# A nanobody against Enhancer of rudimentary homolog

The site on Enhancer of rudimentary homolog asks a binder to satisfy several kinds of chemistry at once. Its helices expose aromatic and aliphatic side chains among acidic and basic ones, and a neighboring loop offers backbone groups for hydrogen bonding. Covering the nonpolar surface means approaching those charges too.

Target sequence: MSHTILLVQPTKRPEGRTYADYESVNECMEGVCKMYEEHLKRMNPNSPSITYDISQLFDFVDDLADLSCLVYRADTQTYQPYNKDWIKEKIYVLLRRQAQQAGK

Starting nanobody: QVQLQESGGGLVQPGGSLRLSCAASGSTKKYNPMGWYRQTPGNQRELVATITTFLTTEYADSLKGRFTISRENAENTVYLQMNSLKPEDTAIYYCKYEILRIGAPPLEYWGQGTQVTVSS

Modelled complex:
Amino acid sequence: MSHTILLVQPTKRPEGRTYADYESVNECMEGVCKMYEEHLKRMNPNSPSITYDISQLFDFVDDLADLSCLVYRADTQTYQPYNKDWIKEKIYVLLRRQAQQAGK
Amino acid sequence: QVQLQESGGGLVQPGGSLRLSCAASGSTKKYNPMGWYRQTPGNQRELVATITTFLTTEYADSLKGRFTISRENAENTVYLQMNSLKPEDTAIYYCKYEILRIGAPPLEYWGQGTQVTVSS
């Protein structure tokens, strides 16, 4: 379990900066997905369900002014920073694994 | 819809090499896995190799070291380099293109297949 802090800047305005913390990298990656899902709910409030492909999620991530995370390392007792590209790769791996576990 | 064009199959002697290619066209998406599967008569398709847009690969355990998957993201093309071919590698090789989705199952597209025959 690696405590993970997500740092979000939605626009160029620093007043919009926020953070969230998670108990693991995977929970953080799911949190990024949920952030996009909340965006979709605001845009489509009458839709009863949300379906999207990974390209739509990653376009949303690319449009954020900044996105990064800090992952705790027990061996050094420090947080290691990771950027958008790393986050996208971790989300991709997570979602692909979930699709494989659900079967074909 | 996505269309897949495989090429590079053929007849080769044991110990030989072949390079398969598969180009995806049509309504393609960014950030999609592609891969190769193979099938012999009377058997199910089996995984050969997959590769993500981030170039992360997965191979069937029995094929590690002989087969290498690679891709050109700008052209939506995946390749399979097959070295040290054996008669048991004889099969129809199929390209797979997958669109990952959240809230729905992945969409899967398959090529028509290309025959690889390894015999002396």

Numbering runs sequentially along each chain and follows no antibody scheme. All structures and effects described here are computed predictions, plausible but unverified by experiment. Each mutant is built on and compared with the reference, the best design up to that point. Substitutions always belong to the binder.

## CDR1 and the helical face

With Y31D in CDR1 and A104R in CDR3, the binder likely ranks below the reference. Binder Tyr31 rests against target Ser55 and Phe58 and hydrogen-bonds to target Lys88. Aspartate keeps the packing but loses the bond and sits near target Asp59, a plausible source of repulsion. Arg104 leans on target Thr51, which alanine only grazes, while binder Lys29 and Gly103 lose polar contacts. The two effects cannot be separated.

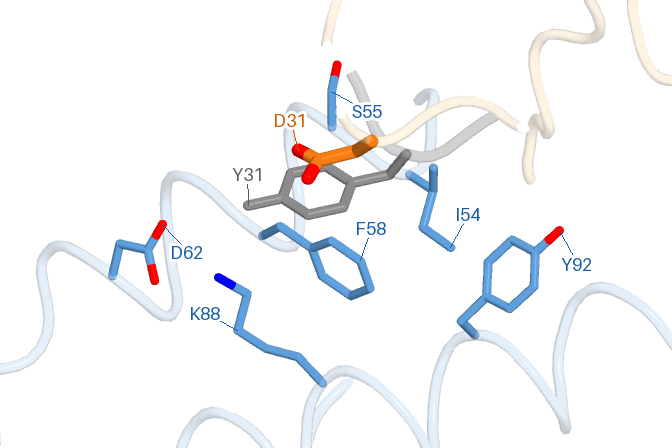
Y31D near target Ser55, Phe58 and Lys88, with the old side chain in gray, the new one in orange and target residues in blue. Only one of the repeated predictions is pictured each time, with dashes for its possible hydrogen bonds; only those that persist from model to model count as bonds in the text.

K29S with N32A makes no appreciable difference to predicted binding. Serine gives up the salt bridge from binder Lys29 to target Asp53 and only brushes target Ser55. Ala32 just reaches target Tyr92, where asparagine has no steady contact. Binder Tyr31 trades its bond to target Lys88 for a backbone hydrogen bond to Tyr92, so gains and losses may cancel.

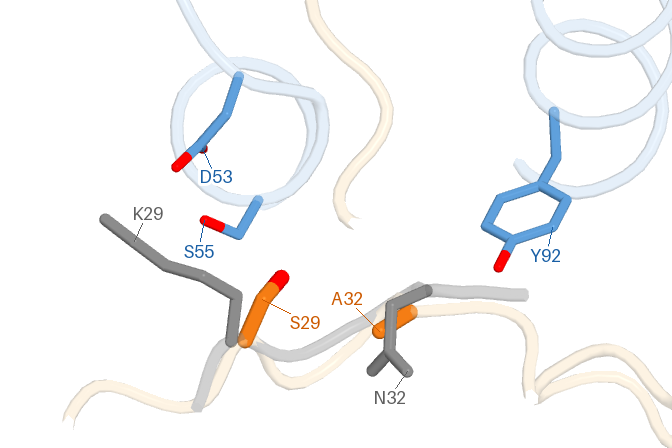
K29S and N32A with target Asp53, Ser55 and Tyr92.

For Y31W with L100V, the computed verdict is an impaired binder. Tryptophan still covers target Ser55 and Phe58 but drops the bond to Lys88. In CDR3, valine preserves the backbone pairing and packing with target Ile54, yet no longer reaches Tyr92 and Arg96 as leucine does. Either loss could be responsible.

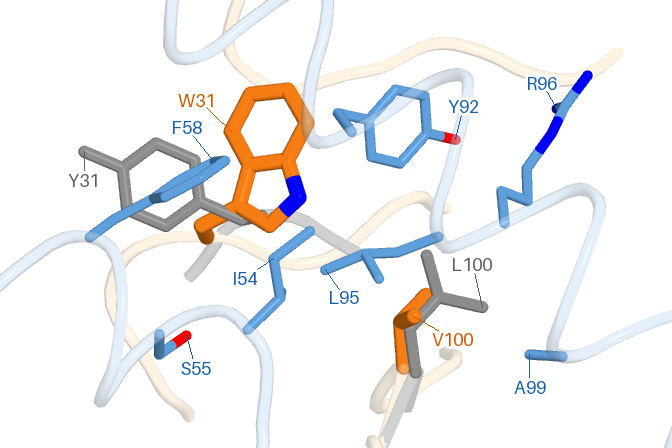
Y31W and L100V among target Ile54, Phe58, Tyr92 and Arg96.

The N32P mutant's predicted affinity is higher than that of the reference. Proline itself only skims target Tyr92, but binder Tyr31 and Thr53 both gain backbone hydrogen bonds to that residue, while binder Phe54 leaves target Phe58 and Lys88. Proline restricts the backbone and may hold CDR1 in a favorable shape. This mutant becomes the reference.

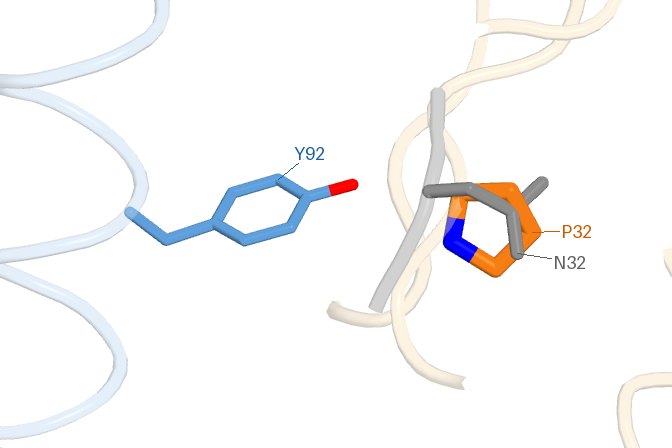
N32P beside target Tyr92.

## CDR2 and the surroundings of target Glu89

When T56D is modeled, the complex is destabilized. Binder Thr56 has no steady target contact here, and aspartate brings a negative charge close to target Glu89. With no new packing to offset it, repulsion is a reasonable explanation in this setting.

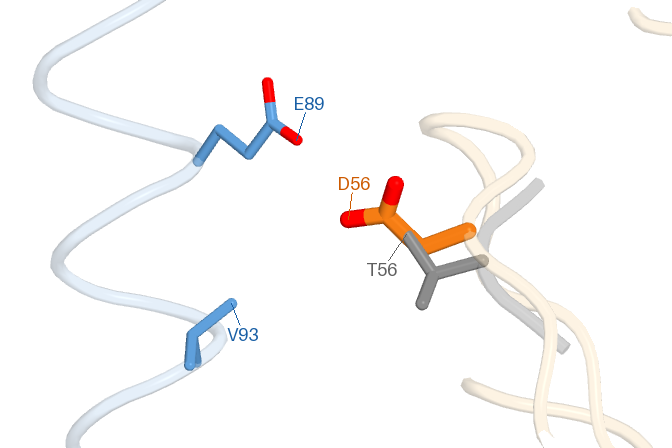
T56D near target Glu89 and Val93.

With F54R, the binder likely ranks far below the reference. The ring of binder Phe54 lies against target Glu89 and Tyr92. Arginine exchanges those contacts for a salt bridge with target Asp85, and binder Tyr31 loses its hold on Tyr92 as well. The new ion pair appears to be poor compensation for the aromatic packing.

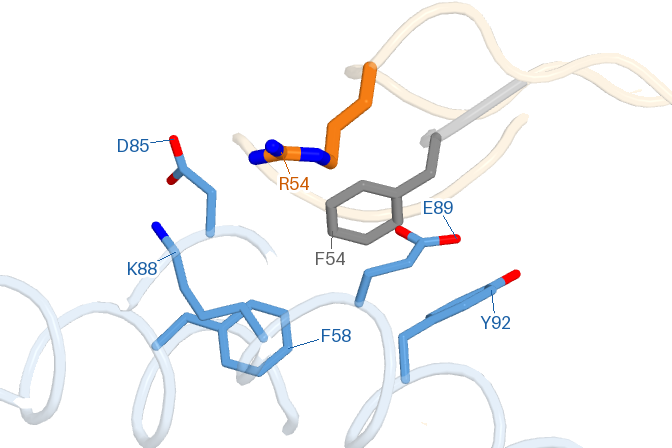
F54R with target Asp85, Glu89 and Tyr92.

T53I with F54W makes predicted binding weaker. Tryptophan keeps the contacts of phenylalanine, extends to target Phe58 and Lys88, and hydrogen-bonds to Asp85. Ile53, however, lacks the backbone bond that threonine makes to target Tyr92, and binder Pro33 and Thr52 come away from target Arg96. These losses may outweigh the larger ring's reach, though tryptophan is not tested alone.

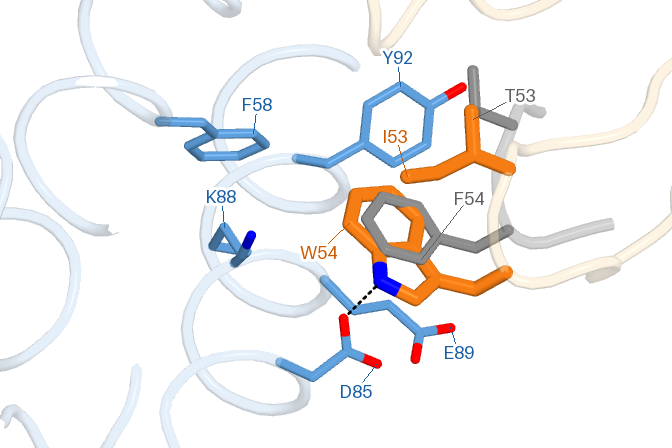
T53I and F54W with target Phe58, Asp85, Lys88, Glu89 and Tyr92.

For P33L with T52N, the computed verdict is an improved binder. Leu33 stays against target Arg96 and replaces proline's packing on Tyr92 with a backbone hydrogen bond, possibly because leucine has the amide hydrogen that proline lacks. Asn52 keeps threonine's contact with target Tyr92 but leaves Arg96. Binder Glu58 regains a salt bridge to that arginine and binder Phe54 returns to target Phe58 and Lys88, although binder Thr53 loses its backbone bond. The pair shares the credit and enters the reference.

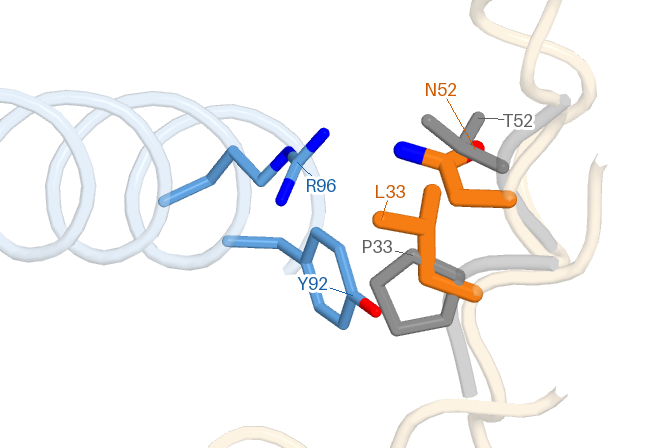
P33L and T52N beside target Tyr92 and Arg96.

## CDR3, the target loop and flanking contacts

With R101K and I102F together, predicted affinity is about the same as that of the reference. Lysine lies against target Asp53 as arginine does. Phenylalanine retains isoleucine's backbone pairing with target Tyr52 and its packing on Tyr52 and Leu95, and also reaches Cys33 and Leu57. The added contact brings no evident gain, perhaps because binder Gly103 loses its backbone bond to target Thr51.

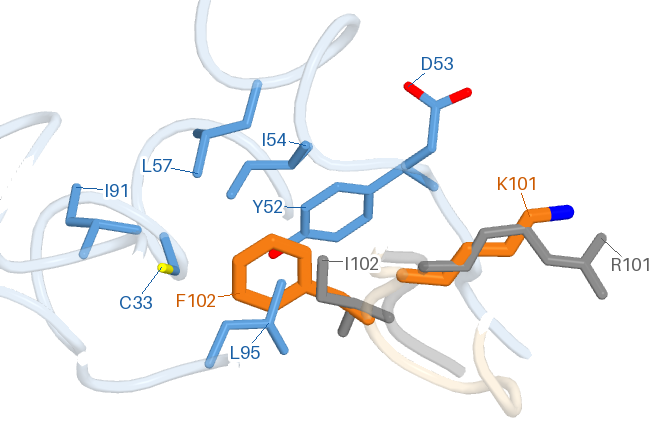
R101K and I102F with target Cys33, Tyr52, Asp53, Leu57 and Leu95.

When Y31I and R101V are modeled together, the complex is destabilized. Val101 still touches target Asp53, though without a positive charge. Ile31 packs on target Ile54, Ser55 and Phe58 but forfeits tyrosine's hydrogen bonds to Lys88 and Tyr92. Binder Leu33 and Glu58 also disengage from target Arg96, suggesting a disturbance that spreads beyond the substituted positions.

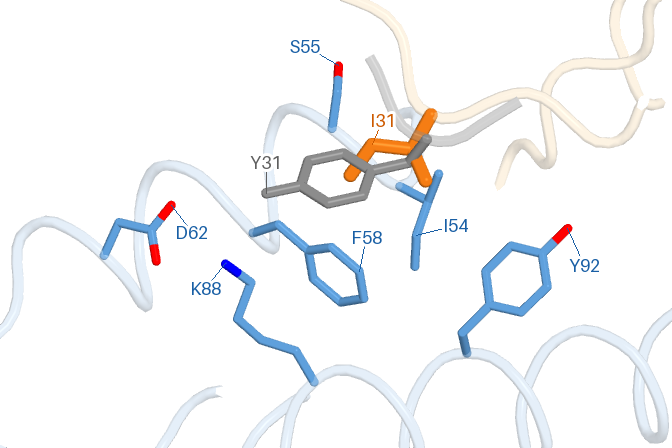
Y31I near target Ile54, Ser55, Phe58, Lys88 and Tyr92.

With G103V, the binder likely ranks below the reference. Binder Gly103 makes a backbone hydrogen bond to target Thr51, whereas valine manages only glancing contact with Ile50 and Thr51. A branched residue may be unable to adopt the backbone geometry that glycine allows here.

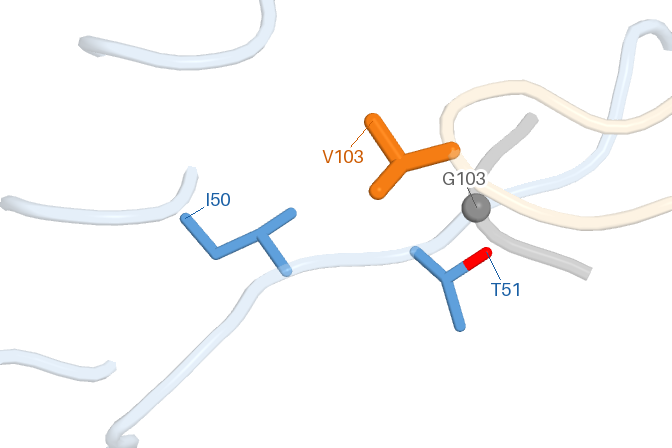
G103V beside target Ile50 and Thr51.

E58R, in CDR2, leaves predicted binding essentially unchanged. The salt bridge from binder Glu58 to target Arg96 disappears, and the new arginine hardly reaches target Gln100. Binder Tyr31 and Leu33 also lose their backbone bonds to target Tyr92. The contacts do not explain why this costs so little.

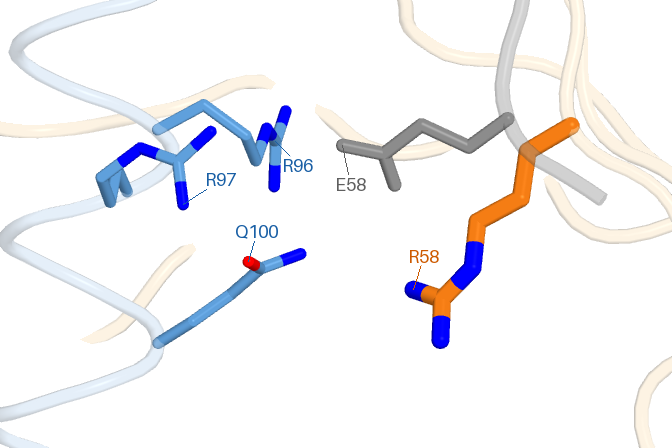
E58R near target Arg96 and Gln100.

For I102L, the computed verdict is an equivalent binder. Leucine reproduces isoleucine's backbone pairing with target Tyr52 and its packing against Tyr52 and Leu95. The position seems to accept hydrophobic side chains of different shapes, and the reference keeps isoleucine.

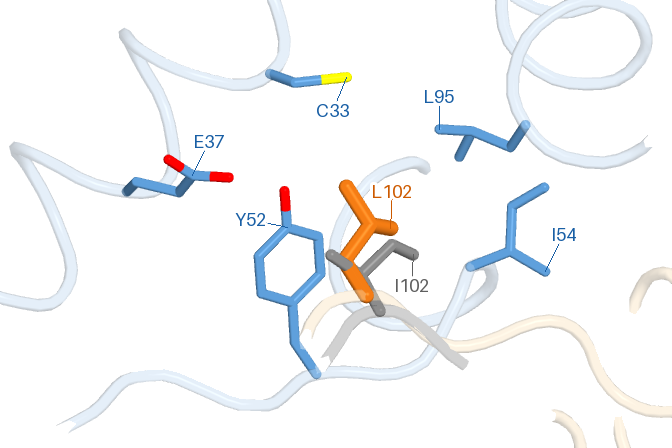
I102L with target Tyr52, Ile54 and Leu95.

With Y31Q and L100T, predicted affinity is far lower than that of the reference. Of tyrosine's contacts, glutamine retains only target Phe58. Threonine keeps the backbone pairing with target Ile54 but none of leucine's packing on Ile54, Leu95 and Arg96. Binder Leu33 also loses its bond to target Tyr92. Backbone pairing apparently cannot make up for stripping nonpolar surface from both positions.

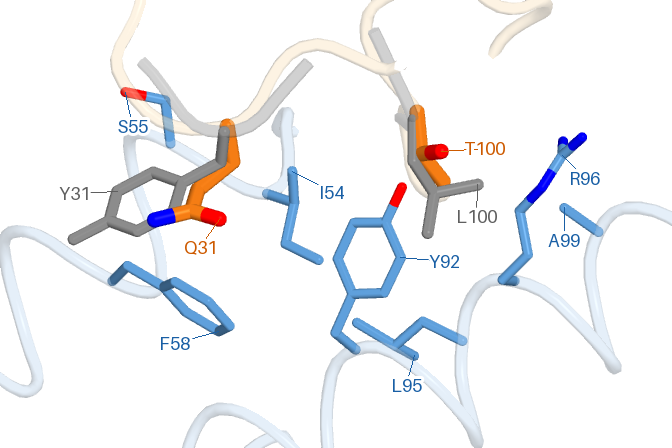
Y31Q and L100T among target Ile54, Phe58, Tyr92, Leu95 and Arg96.

## Around target Tyr92 and Val93

When T56D is modeled together with P106N, the complex is stabilized. In the current reference, binder Thr56 hydrogen-bonds to target Glu89. Aspartate gives up that bond and again brings like charges together, but now packs against target Glu89 and Val93. In CDR3, Asn106 grazes target Ala99, where proline has no steady contact. Since T56D alone is unfavorable in the earlier background, the gain could come from P106N or from the changed surroundings at positions 33 and 52. Both substitutions are carried forward.

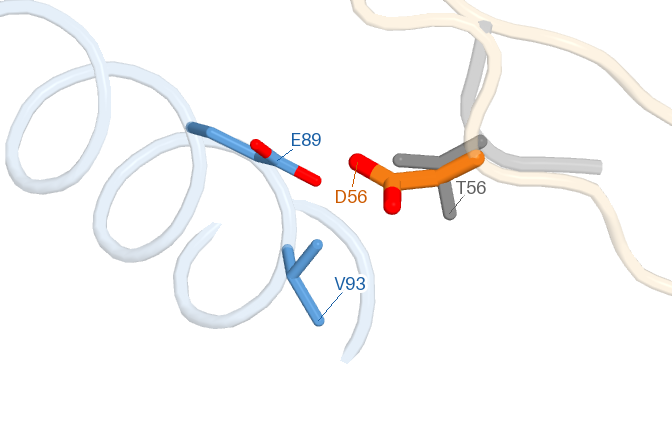
T56D against target Glu89 and Val93.

With Y31L and N52Q, the binder likely ranks far below the reference. Leucine touches target Ile54 and Phe58 but loses Ser55 and the hydrogen bonds to Lys88 and Tyr92. Glutamine packs on target Tyr92 as asparagine does, while binder Leu33 loses both Tyr92 and Arg96. The lost contacts point toward CDR1, although the longer side chain at 52 may contribute.

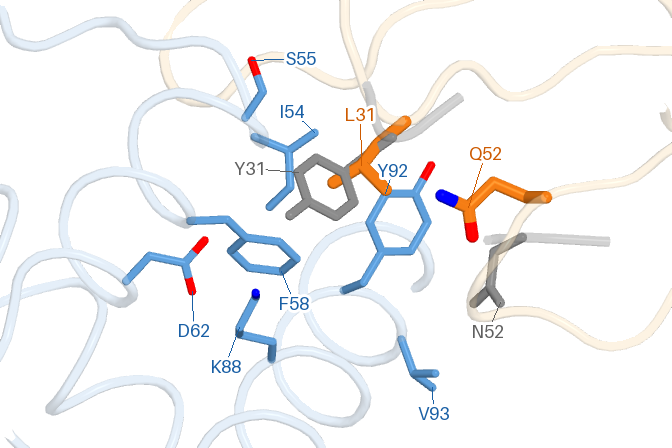
Y31L and N52Q with target Ile54, Phe58, Lys88 and Tyr92.

N52W with L100I makes predicted binding much weaker. Tryptophan spreads from target Tyr92 onto Glu89 and Val93, and binder Asp56 loses its packing on those two residues. Isoleucine keeps most of leucine's contacts but misses target Leu95, and binder Glu58 loses a hydrogen bond to target Gln100. Crowding in CDR2 and a poorer fit in CDR3 are both plausible causes.

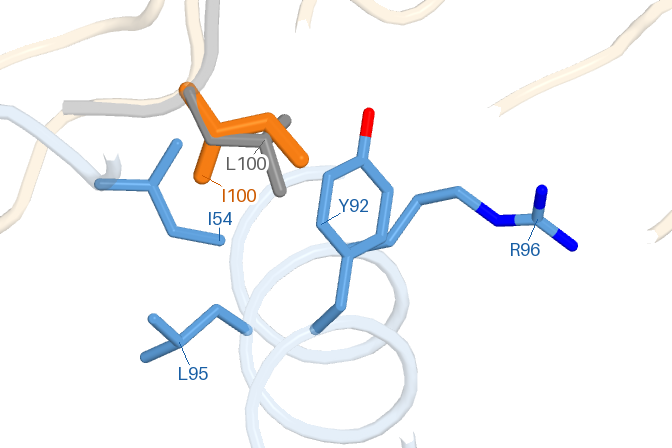
L100I among target Ile54, Tyr92, Leu95 and Arg96.

For N52Y, the computed verdict is an impaired binder. Tyrosine adds target Glu89, Val93 and Arg96 to asparagine's contact with Tyr92, and hydrogen-bonds to Arg96. Meanwhile binder Lys29 loses its salt bridge to target Asp53, binder Tyr31 its bond to target Lys88, and binder Phe54 its packing on target Phe58. A bulky residue here seems to gain local contact by unsettling the rest of the interface.

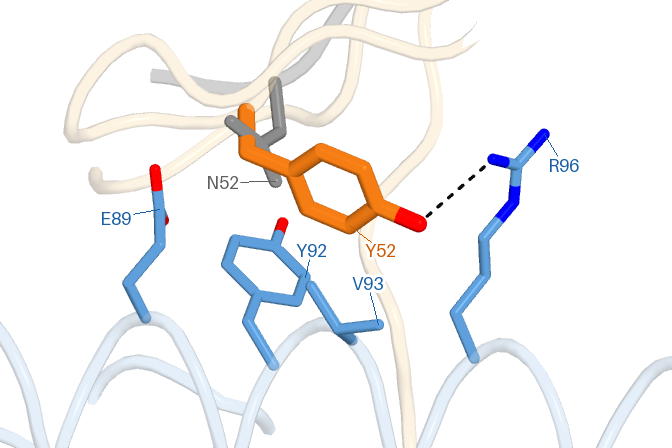
N52Y with target Glu89, Tyr92, Val93 and Arg96.

## The interface as a whole

The best design carries N32P, P33L, T52N, T56D and P106N. Its predicted binding is far better than that of the starting nanobody, and its interface is modeled with confidence.

Final sequence: QVQLQESGGGLVQPGGSLRLSCAASGSTKKYPLMGWYRQTPGNQRELVATINTFLDTEYADSLKGRFTISRENAENTVYLQMNSLKPEDTAIYYCKYEILRIGAPNLEYWGQGTQVTVSS

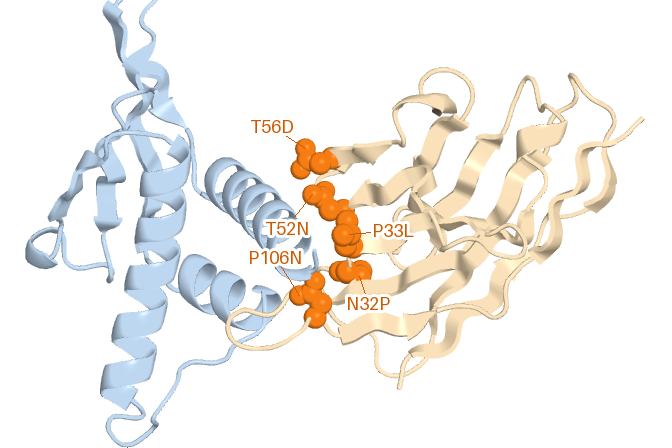
The final complex, with the target in pale blue, the binder in pale orange and side chains that differ from the start as orange spheres.

The predictions favor a binder that surrounds target Tyr92 and covers the nearby Ile54, Phe58 and Leu95. Binder Tyr31 combines ring packing with a hydrogen bond to target Lys88, Phe54 supplies a second aromatic surface, and Leu100 spans target Ile54, Tyr92, Leu95 and Arg96. Every mutant replacing one of these three fares worse, although only F54R does so as a single substitution. Proline is favored at binder position 32, and Leu33 with a compact Asn52 is favored as a pair.

Along the target loop, the models favor keeping the backbone bonds from binder residues 100, 102 and 103, with a hydrophobic side chain at 102 and glycine at 103. Salt bridges from binder Lys29 and Glu58 look more negotiable, and Asp56 is supported only alongside Asn106 in the later background. The predictions argue against large side chains at binder position 52, shorter or beta-branched ones at 100, and trading the rings at 31 and 54 for charges.